# Designing a minibinder against a RelE/ParE family toxin

The target is a type II toxin-antitoxin system RelE/ParE family toxin from Nocardiopsis.

Target sequence: MTTPNRRHRRLMPFGPAPGQTRLLTLELEPEVEAKLDAIREDEYVVVLRLAEMLALMGRRLTEPQAKPLGEGVYELRPGAWRLTYWFPSEDRIVFLTMFRKQRDRDTRQVTYAKSTRKRCEREHFAADPHGSWFDRPREEK

Starting binder: MAFELFEEFPPDAEEVVEEAKKKGFKIESYRLNLEGKEKYAIFIYYGGRKILVKVPASEFKKILKAVIKYLEK

A model of the two together, with the target as the first chain:
Amino acid sequence: MTTPNRRHRRLMPFGPAPGQTRLLTLELEPEVEAKLDAIREDEYVVVLRLAEMLALMGRRLTEPQAKPLGEGVYELRPGAWRLTYWFPSEDRIVFLTMFRKQRDRDTRQVTYAKSTRKRCEREHFAADPHGSWFDRPREEK
Amino acid sequence: MAFELFEEFPPDAEEVVEEAKKKGFKIESYRLNLEGKEKYAIFIYYGGRKILVKVPASEFKKILKAVIKYLEK
């Protein structure tokens, strides 16, 4: 590959508008993008709404919606799904990993999220503000 | 069991919200508990555009009306 590291896609098209609260940019690691594309529409709606709340509240979103995992990695808890994320800057959030809540959660998911954060920071670039964003067709039934 | 967001509007906003919905706006609102302050997250959708705002309860109607006017352009 002659081009360096992959750029993230944005989850939602947020930009400045009169009266709009400043929103953090939500960006996706490729595996999260793939999961968001694959889940049921009723699950996606729940994930998206809590992700929008995270963009609005940033670091102030806490239990029960979100919790820290250590080393600057956090976990968002929409329904039966878990999304891990981190803040590369004051105005950006990157979703690192995504998995369904498990009865017997072990440290592998936490370790994997922390490893993914390090790879993300080293190898991936911020989303292009003029690029496309992740979108799902609404006509799904 | 699973955590969910519950939609909630300030008591005095019903008429403004219903009038906007008649004009084709989709509006959702969620009450926020931020350090003892009562605020609302408002999600406003119109014509493929969306605006998200966080406002004190006392400014809900004023800000919502301003956003509606902006999106009608």

All structures and binding effects described here come from computational prediction, not from measurement.

## Variant 1: A2T and F43I

Problem: What happens with A2T in the binder's N-terminal loop and F43I in its second strand?

Solution: Predicted binding is about the same, and the starting design is kept. Thr2 still rests against target Gly79 and adds a hydrogen bond to target Lys101. Ile43 contacts target Arg49, whereas Phe43 lay against target Glu52. These changes may each be minor, or they may cancel.

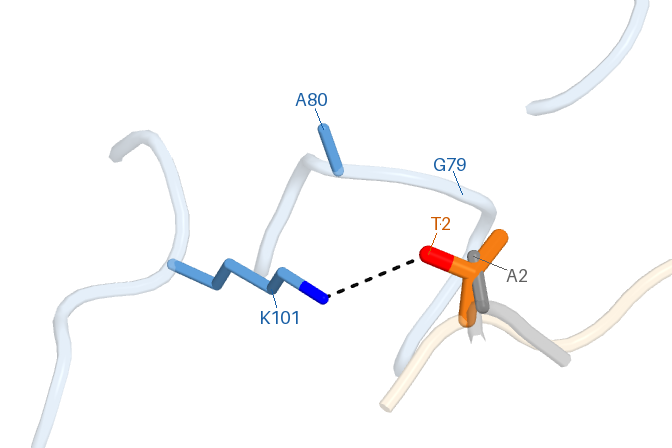
A2T near target Gly79 and Lys101, with the old side chain in gray, the new one in orange and target residues in blue. The close-ups each come from a single predicted structure, whose polar contacts are dashed; the discussion ignores those that don't recur across predictions.

## Variant 2: L5G and V53S

Problem: How does the binder fare with L5G in the N-terminal loop and V53S in the third strand?

Solution: It ranks better and becomes the best design so far, so both replacements carry forward. Val53 only grazed the target, while Ser53 hydrogen-bonds to the backbone of target Gly19. Gly5 gives up leucine's packing against target Leu50 and Met53, but binder Phe3 now reaches Met53 and makes a backbone hydrogen bond with target Gln65. Glycine may let the loop settle differently, though neither replacement can be credited separately.

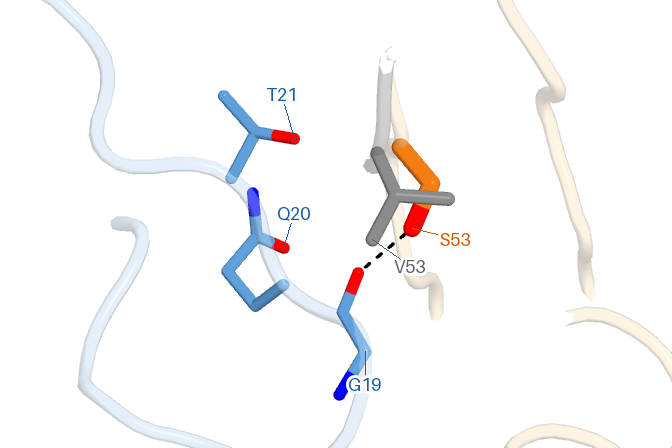
V53S beside target Gly19, Gln20 and Thr21.

## Variant 3: L32T and E35K

Problem: What do L32T and E35K do in the loop after the binder's first strand?

Solution: Predicted affinity falls sharply, and no reliable complex emerges. Binder Leu32 only brushes target Met53 and Met57, while Glu35 forms a salt bridge with target Arg60. Lysine would turn that attraction into repulsion, a plausible but unproven cause.

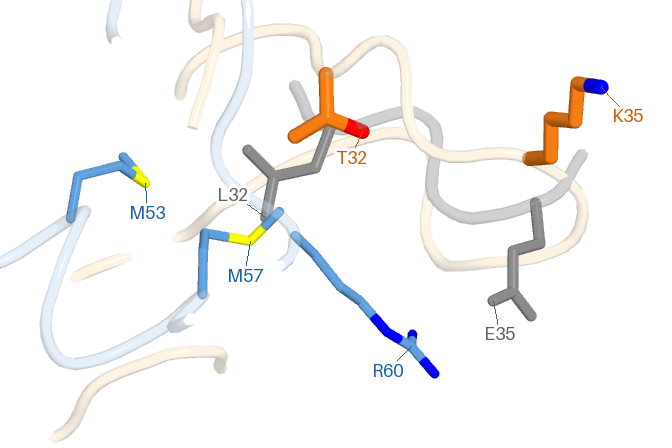
L32T and E35K, overlaid on the earlier pose, with target Met53, Met57 and Arg60.

## Variant 4: L32N and L34F

Problem: In the same loop, what is the effect of L32N with L34F?

Solution: The variant ranks far worse, and its placement is uncertain. Binder Leu34 sits against target Met57, where a rigid phenyl ring may fit poorly. Asn32 would also bring a polar amide toward the target's hydrophobic methionines.

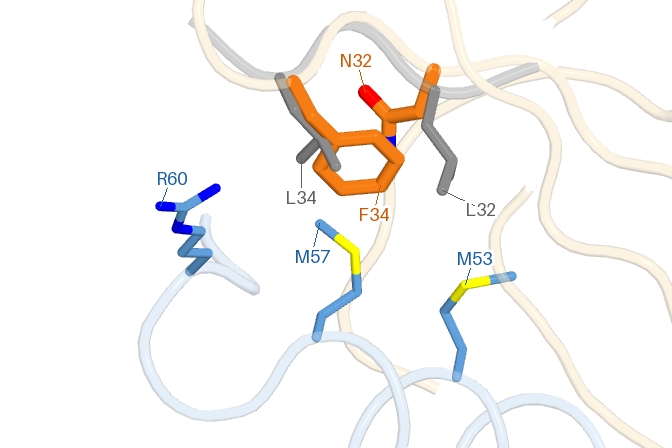
L34F and L32N, overlaid on the earlier pose, near target Met53 and Met57.

## Variant 5: L34I and L52S

Problem: What follows from pairing L34I in that loop with L52S in the third strand?

Solution: Predicted binding is much weaker, with no dependable binding mode. Binder Leu52 nestles among target Phe14, Leu23, Glu52 and Leu56, and its backbone hydrogen-bonds with target Gln20 and Thr21. Serine is probably too small and polar to fill this site. Ile34 may also meet target Met57 less well than leucine.

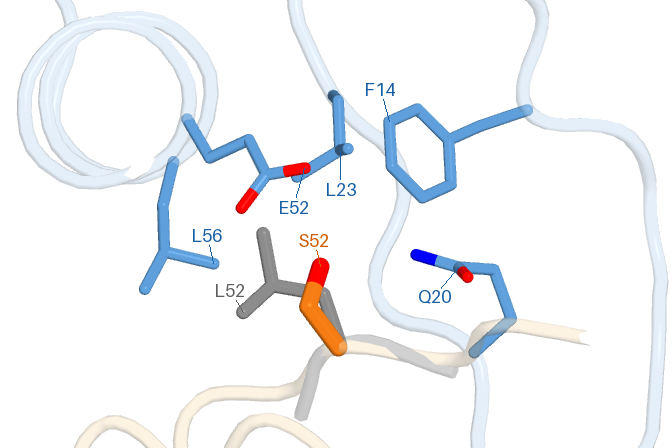
L52S, overlaid on the earlier pose, among target Phe14, Leu23, Glu52 and Leu56.

## Variant 6: L52S and S53V

Problem: What if L52S is combined with its strand neighbor S53V?

Solution: The pair is predicted to be very harmful, and the binder cannot be placed reliably. Valine lacks the hydroxyl for bonding to target Gly19, but the starting design docks with valine here. That points to the loss of binder Leu52's hydrophobic bulk, shared with variant 5, as the likelier cause.

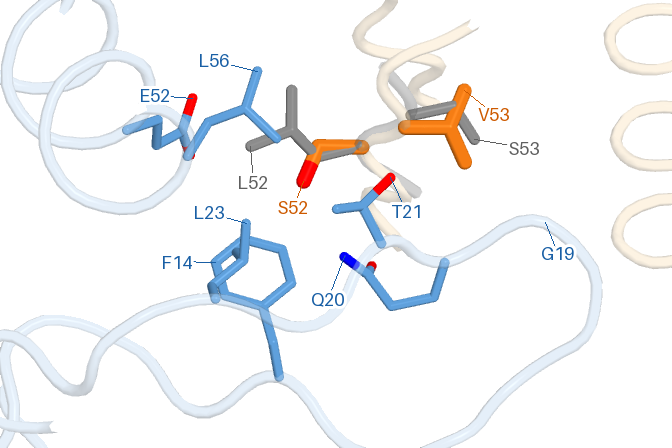
L52S and S53V, overlaid on the earlier pose, with target Phe14, Gly19, Leu23 and Leu56.

## Variant 7: F3L and K50L

Problem: How do two leucines perform, F3L in the N-terminal loop and K50L in the third strand?

Solution: They are predicted to weaken binding greatly, leaving the docking unresolved. Binder Phe3 covers target Leu50, Met53 and Gln65, and leucine offers less surface. Binder Lys50 lies along target Phe14 and pairs with target Glu52, a salt bridge that leucine cannot make.

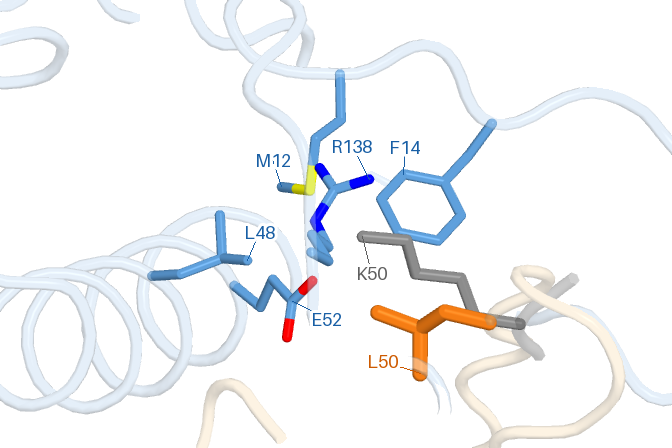
K50L, overlaid on the earlier pose, near target Met12, Phe14 and Glu52.

## Variant 8: E35R and K50R

Problem: What about two arginines, E35R in the loop after the first strand and K50R in the third strand?

Solution: This variant ranks far worse and has no trustworthy pose. Arg35 would put a positive charge where glutamate pairs with target Arg60, echoing variant 3. Binder Arg50 keeps lysine's charge, though its broader tip may fit differently between target Phe14 and Glu52.

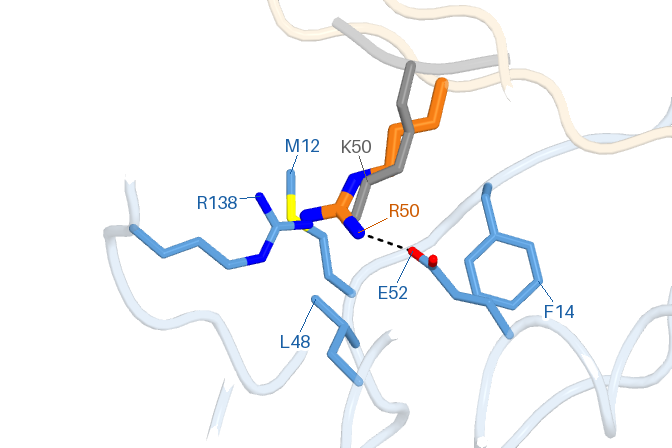
K50R near target Met12, Phe14 and Glu52.

## Variant 9: F3Q and E28Q

Problem: What results from F3Q in the N-terminal loop and E28Q in the first strand?

Solution: Predicted affinity drops steeply, and the complex is poorly defined. Gln3 removes the aromatic ring that covers target Leu50 and Met53. Gln28 keeps roughly the shape of glutamate but lacks the charge for its salt bridge with target Arg49. Either loss could be responsible.

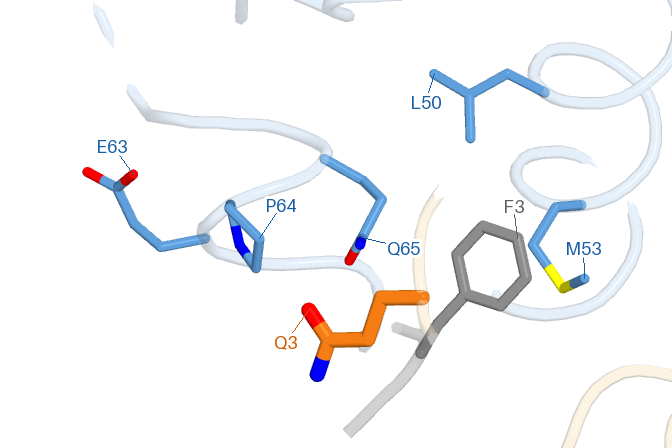
F3Q, overlaid on the earlier pose, beside target Leu50, Met53 and Gln65.

## Variant 10: L34V and Y45W

Problem: How does L34V, in the loop before the second strand, combine with Y45W within that strand?

Solution: Predicted binding is far weaker, and no convincing arrangement is found. Valine may be too short to reach target Met57 as leucine does. Binder Tyr45 hydrogen-bonds to target Arg49 and Glu52, and the larger tryptophan could crowd that spot.

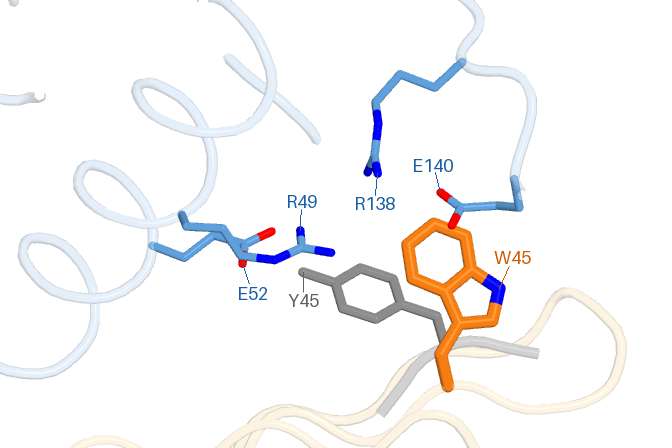
Y45W near target Arg49 and Glu52.

## Variant 11: E28T and S53N

Problem: What is the effect of E28T in the first strand with S53N in the third?

Solution: The variant ranks much worse, with its orientation left in doubt. As in variant 9, binder position 28 loses the charge that pairs with target Arg49. Asparagine can donate hydrogen bonds, but it is longer than serine and may miss the backbone of target Gly19.

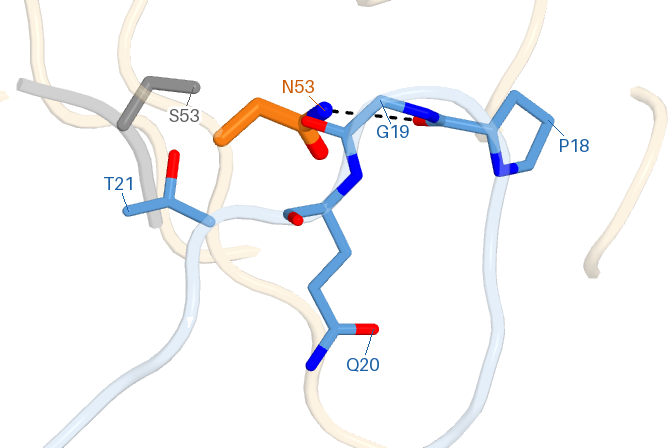
S53N beside target Pro18, Gly19, Gln20 and Thr21.

## Variant 12: I51R and S53T

Problem: What happens when the third strand takes both I51R and S53T?

Solution: The replacements are predicted to be strongly harmful, and docking becomes unreliable. Binder Ile51 rests against target Gln20, where a long, charged arginine may be hard to accommodate. Threonine keeps a hydroxyl for target Gly19, although its extra methyl group could alter the geometry.

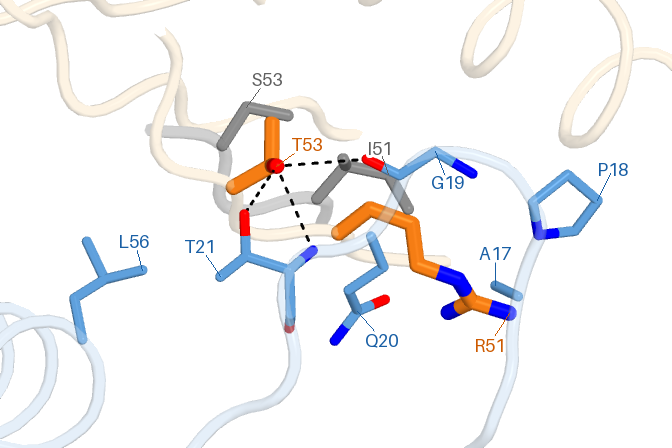
S53T and I51R beside target Pro18, Gly19 and Gln20.

## Variant 13: Y45I and I51A

Problem: How do Y45I in the second strand and I51A in the third affect the design?

Solution: Predicted affinity falls a long way. Ile45 makes no consistent contact, whereas tyrosine bonded to target Arg49 and Glu52, and Ala51 hardly reaches target Gln20. Elsewhere, binder Phe3 loses its contact with target Leu50 and its hydrogen bond to Gln65, and binder Phe43 leaves target Glu52. The smaller side chains seem to loosen the wider interface.

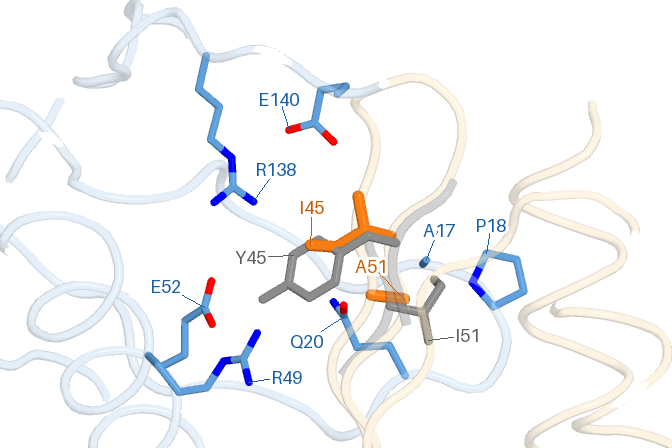
I51A and Y45I with target Gln20, Arg49 and Glu52.

## Variant 14: A41Q and Y45V

Problem: What do A41Q and Y45V, both in the second strand, do together?

Solution: They are predicted to weaken binding severely, and no clear pose remains. Binder Ala41 lies against target Met53, probably with little room for a longer, polar glutamine. Val45, like the isoleucine before it, replaces an aromatic ring with a short, branched side chain unlikely to reach target Arg49.

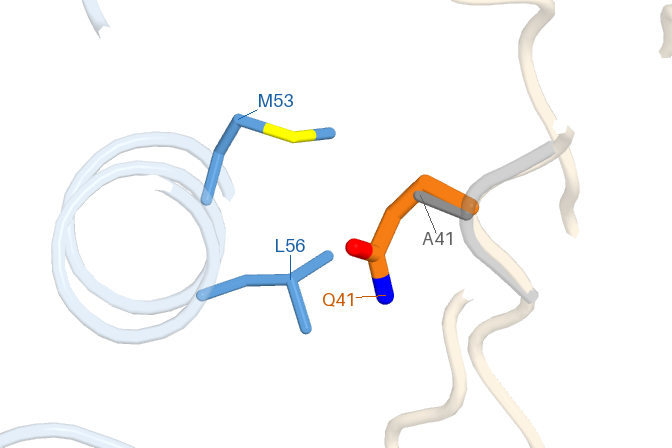
A41Q, overlaid on the earlier pose, near target Met53 and Leu56.

## Variant 15: L32Y and I51V

Problem: How does the binder respond to L32Y after the first strand and I51V in the third?

Solution: It ranks far worse. The local contacts do not explain this, since Tyr32 meets target Met57 more fully than leucine did and Val51 still touches target Gln20. Rearrangement nearby may matter more: binder Phe6 moves onto target Met53, while binder Phe3 and Ala41 lose it. Phe3 also loses its hydrogen bond to target Gln65.

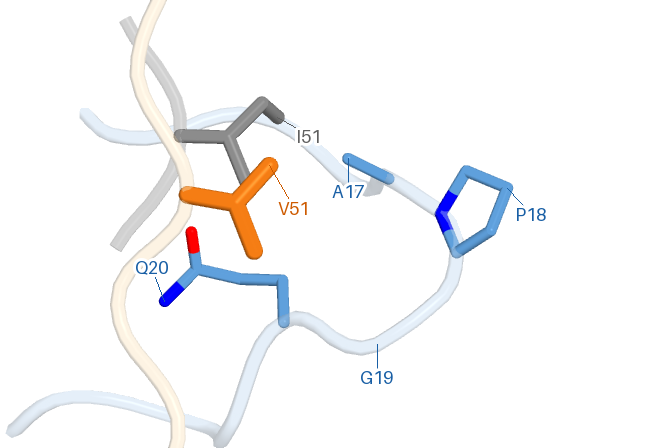
I51V beside target Ala17, Pro18 and Gln20.

## Variant 16: E35Y and L52M

Problem: What comes of E35Y in the loop after the first strand and L52M in the third strand?

Solution: Predicted binding is much weaker, and the binder's position is uncertain. Tyrosine cannot keep the salt bridge to target Arg60. Methionine is hydrophobic but unbranched and flexible, so it may fill the site among target Phe14, Leu23 and Leu56 less snugly than leucine.

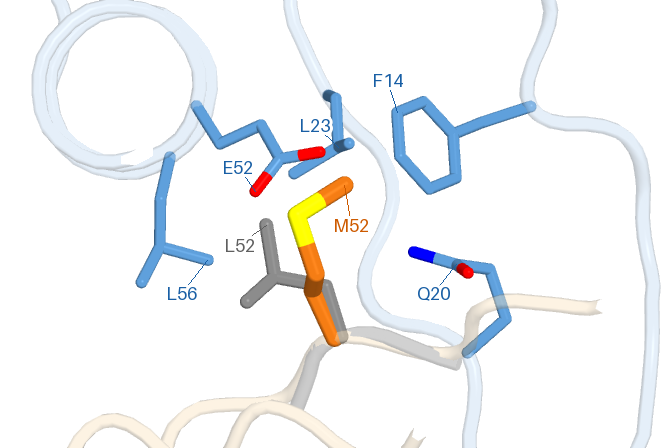
L52M, overlaid on the earlier pose, among target Phe14, Leu23, Glu52 and Leu56.

## Variant 17: F3Y and F43Y

Problem: What if F3Y and F43Y add hydroxyls to the N-terminal loop and the second strand?

Solution: Predicted affinity falls heavily, without a credible docked structure. Binder Phe3 lies against target Leu50, Met53 and Gln65, and Phe43 against target Arg49, Glu52 and Met53. A hydroxyl on either ring may clash or become buried without a partner.

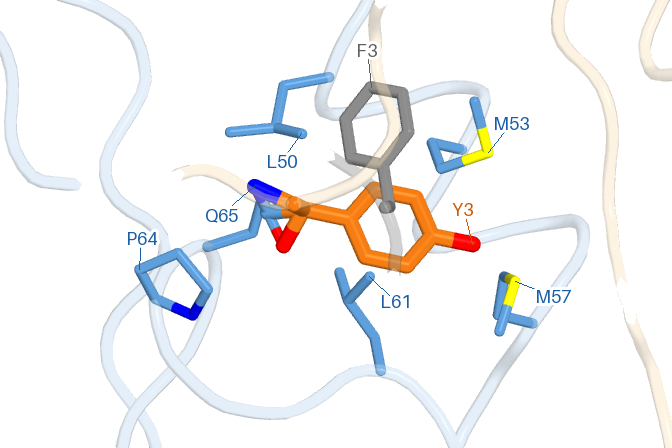
F3Y near target Leu50, Met53 and Gln65.

## Variant 18: M1E and Y45F

Problem: What is the effect of M1E at the N-terminus with Y45F in the second strand?

Solution: The variant ranks far better, and both replacements carry forward into the new best design so far. The pose shifts. Binder Met1 only skimmed target Thr62 and Glu63, whereas Glu1 makes a backbone hydrogen bond with target Arg77, whose positive charge may also suit glutamate. Binder Ala2 now contacts Arg77, and Phe3 trades target Gln65 for Val46 and Arg49.

Phe45 gives up tyrosine's hydrogen bonds to target Arg49 and Glu52 and only grazes Arg49, so those bonds are dispensable in this pose. Given variants 10, 13 and 14, a ring of this size may matter more than its hydroxyl. The gain cannot be assigned to either replacement alone.

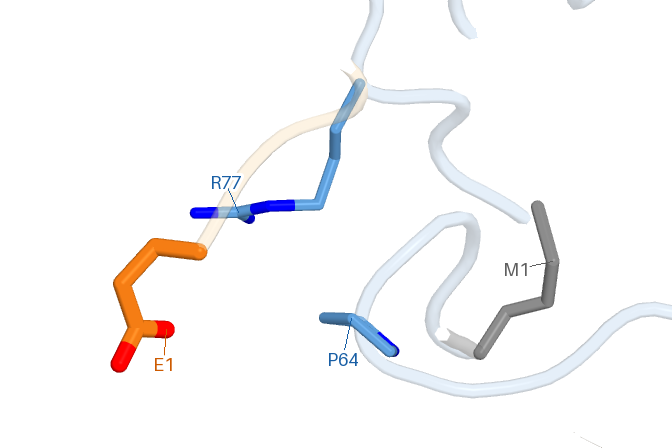
M1E near target Pro64 and Arg77, with the old binder overlaid on the new pose.

## Variant 19: K23R and L34V

Problem: How do K23R in the first helix and L34V in the loop after the first strand perform?

Solution: The pair ranks far worse than variant 18 and yields no reliable complex. Binder Lys23 has no persistent contact with the target, while Leu34 still leans on target Met57. Shortening Leu34 is therefore the likelier cause, as may be true in variant 10, though an indirect effect of Arg23 remains possible.

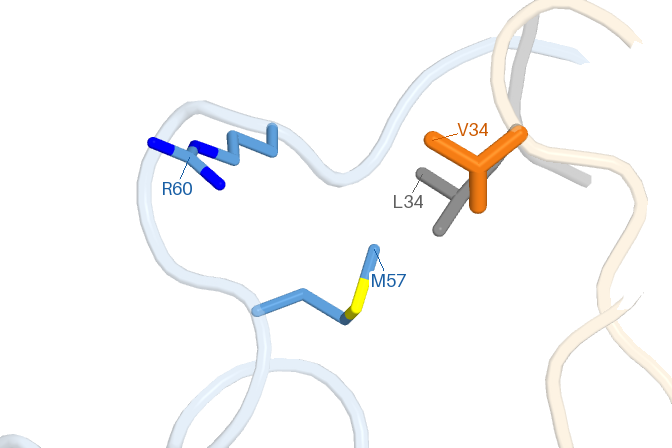
L34V near target Met57 and Arg60.

## The final design

Variant 18 is the best overall, carrying M1E, L5G, Y45F and V53S. It ranks far better than the start, and its interface is predicted with confidence.

Final binder: EAFEGFEEFPPDAEEVVEEAKKKGFKIESYRLNLEGKEKYAIFIFYGGRKILSKVPASEFKKILKAVIKYLEK

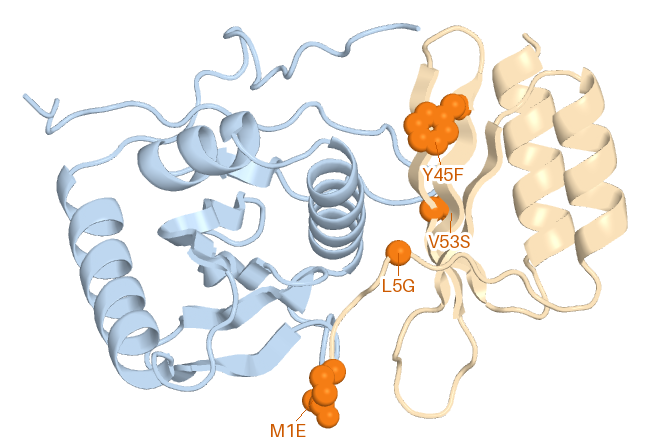
The final complex, with the target in pale blue, the binder in pale orange and side chains that differ from the start as orange spheres.

## What this target wants from a binder

Every variant pairs two replacements, so preferences at single positions are inferences.

The predictions favor hydrophobic cover for the target's helical face. Binder Phe3 spans target Val46, Arg49, Leu50 and Met53, while Tyr30 and Phe43 also lie across Arg49 and Met53. Binder Leu32 and Leu34 cover target Met57, and Leu52 fills the site formed by target Phe14, Leu23, Glu52 and Leu56. At the edges, binder Lys50 rests against target Met12 and Phe14, and Tyr70 against target Pro18.

The favored polar contacts are the salt bridge from binder Glu28 to target Arg49 and backbone hydrogen bonds from the binder's N-terminus to target Arg77 and Gly79. Glu1 with Phe45, and Gly5 with Ser53, are each favored as a pair.

The predictions argue against removing the negative charge at binder position 28, or placing a positive one at 35, near target Arg60. They also disfavor a longer side chain at 41, and short, branched residues or tryptophan at 45. Even conservative replacements of binder Phe3, Leu34, Ile51 and Leu52 appear only in variants with much weaker predicted binding, suggesting that shape matters there as well as hydrophobicity.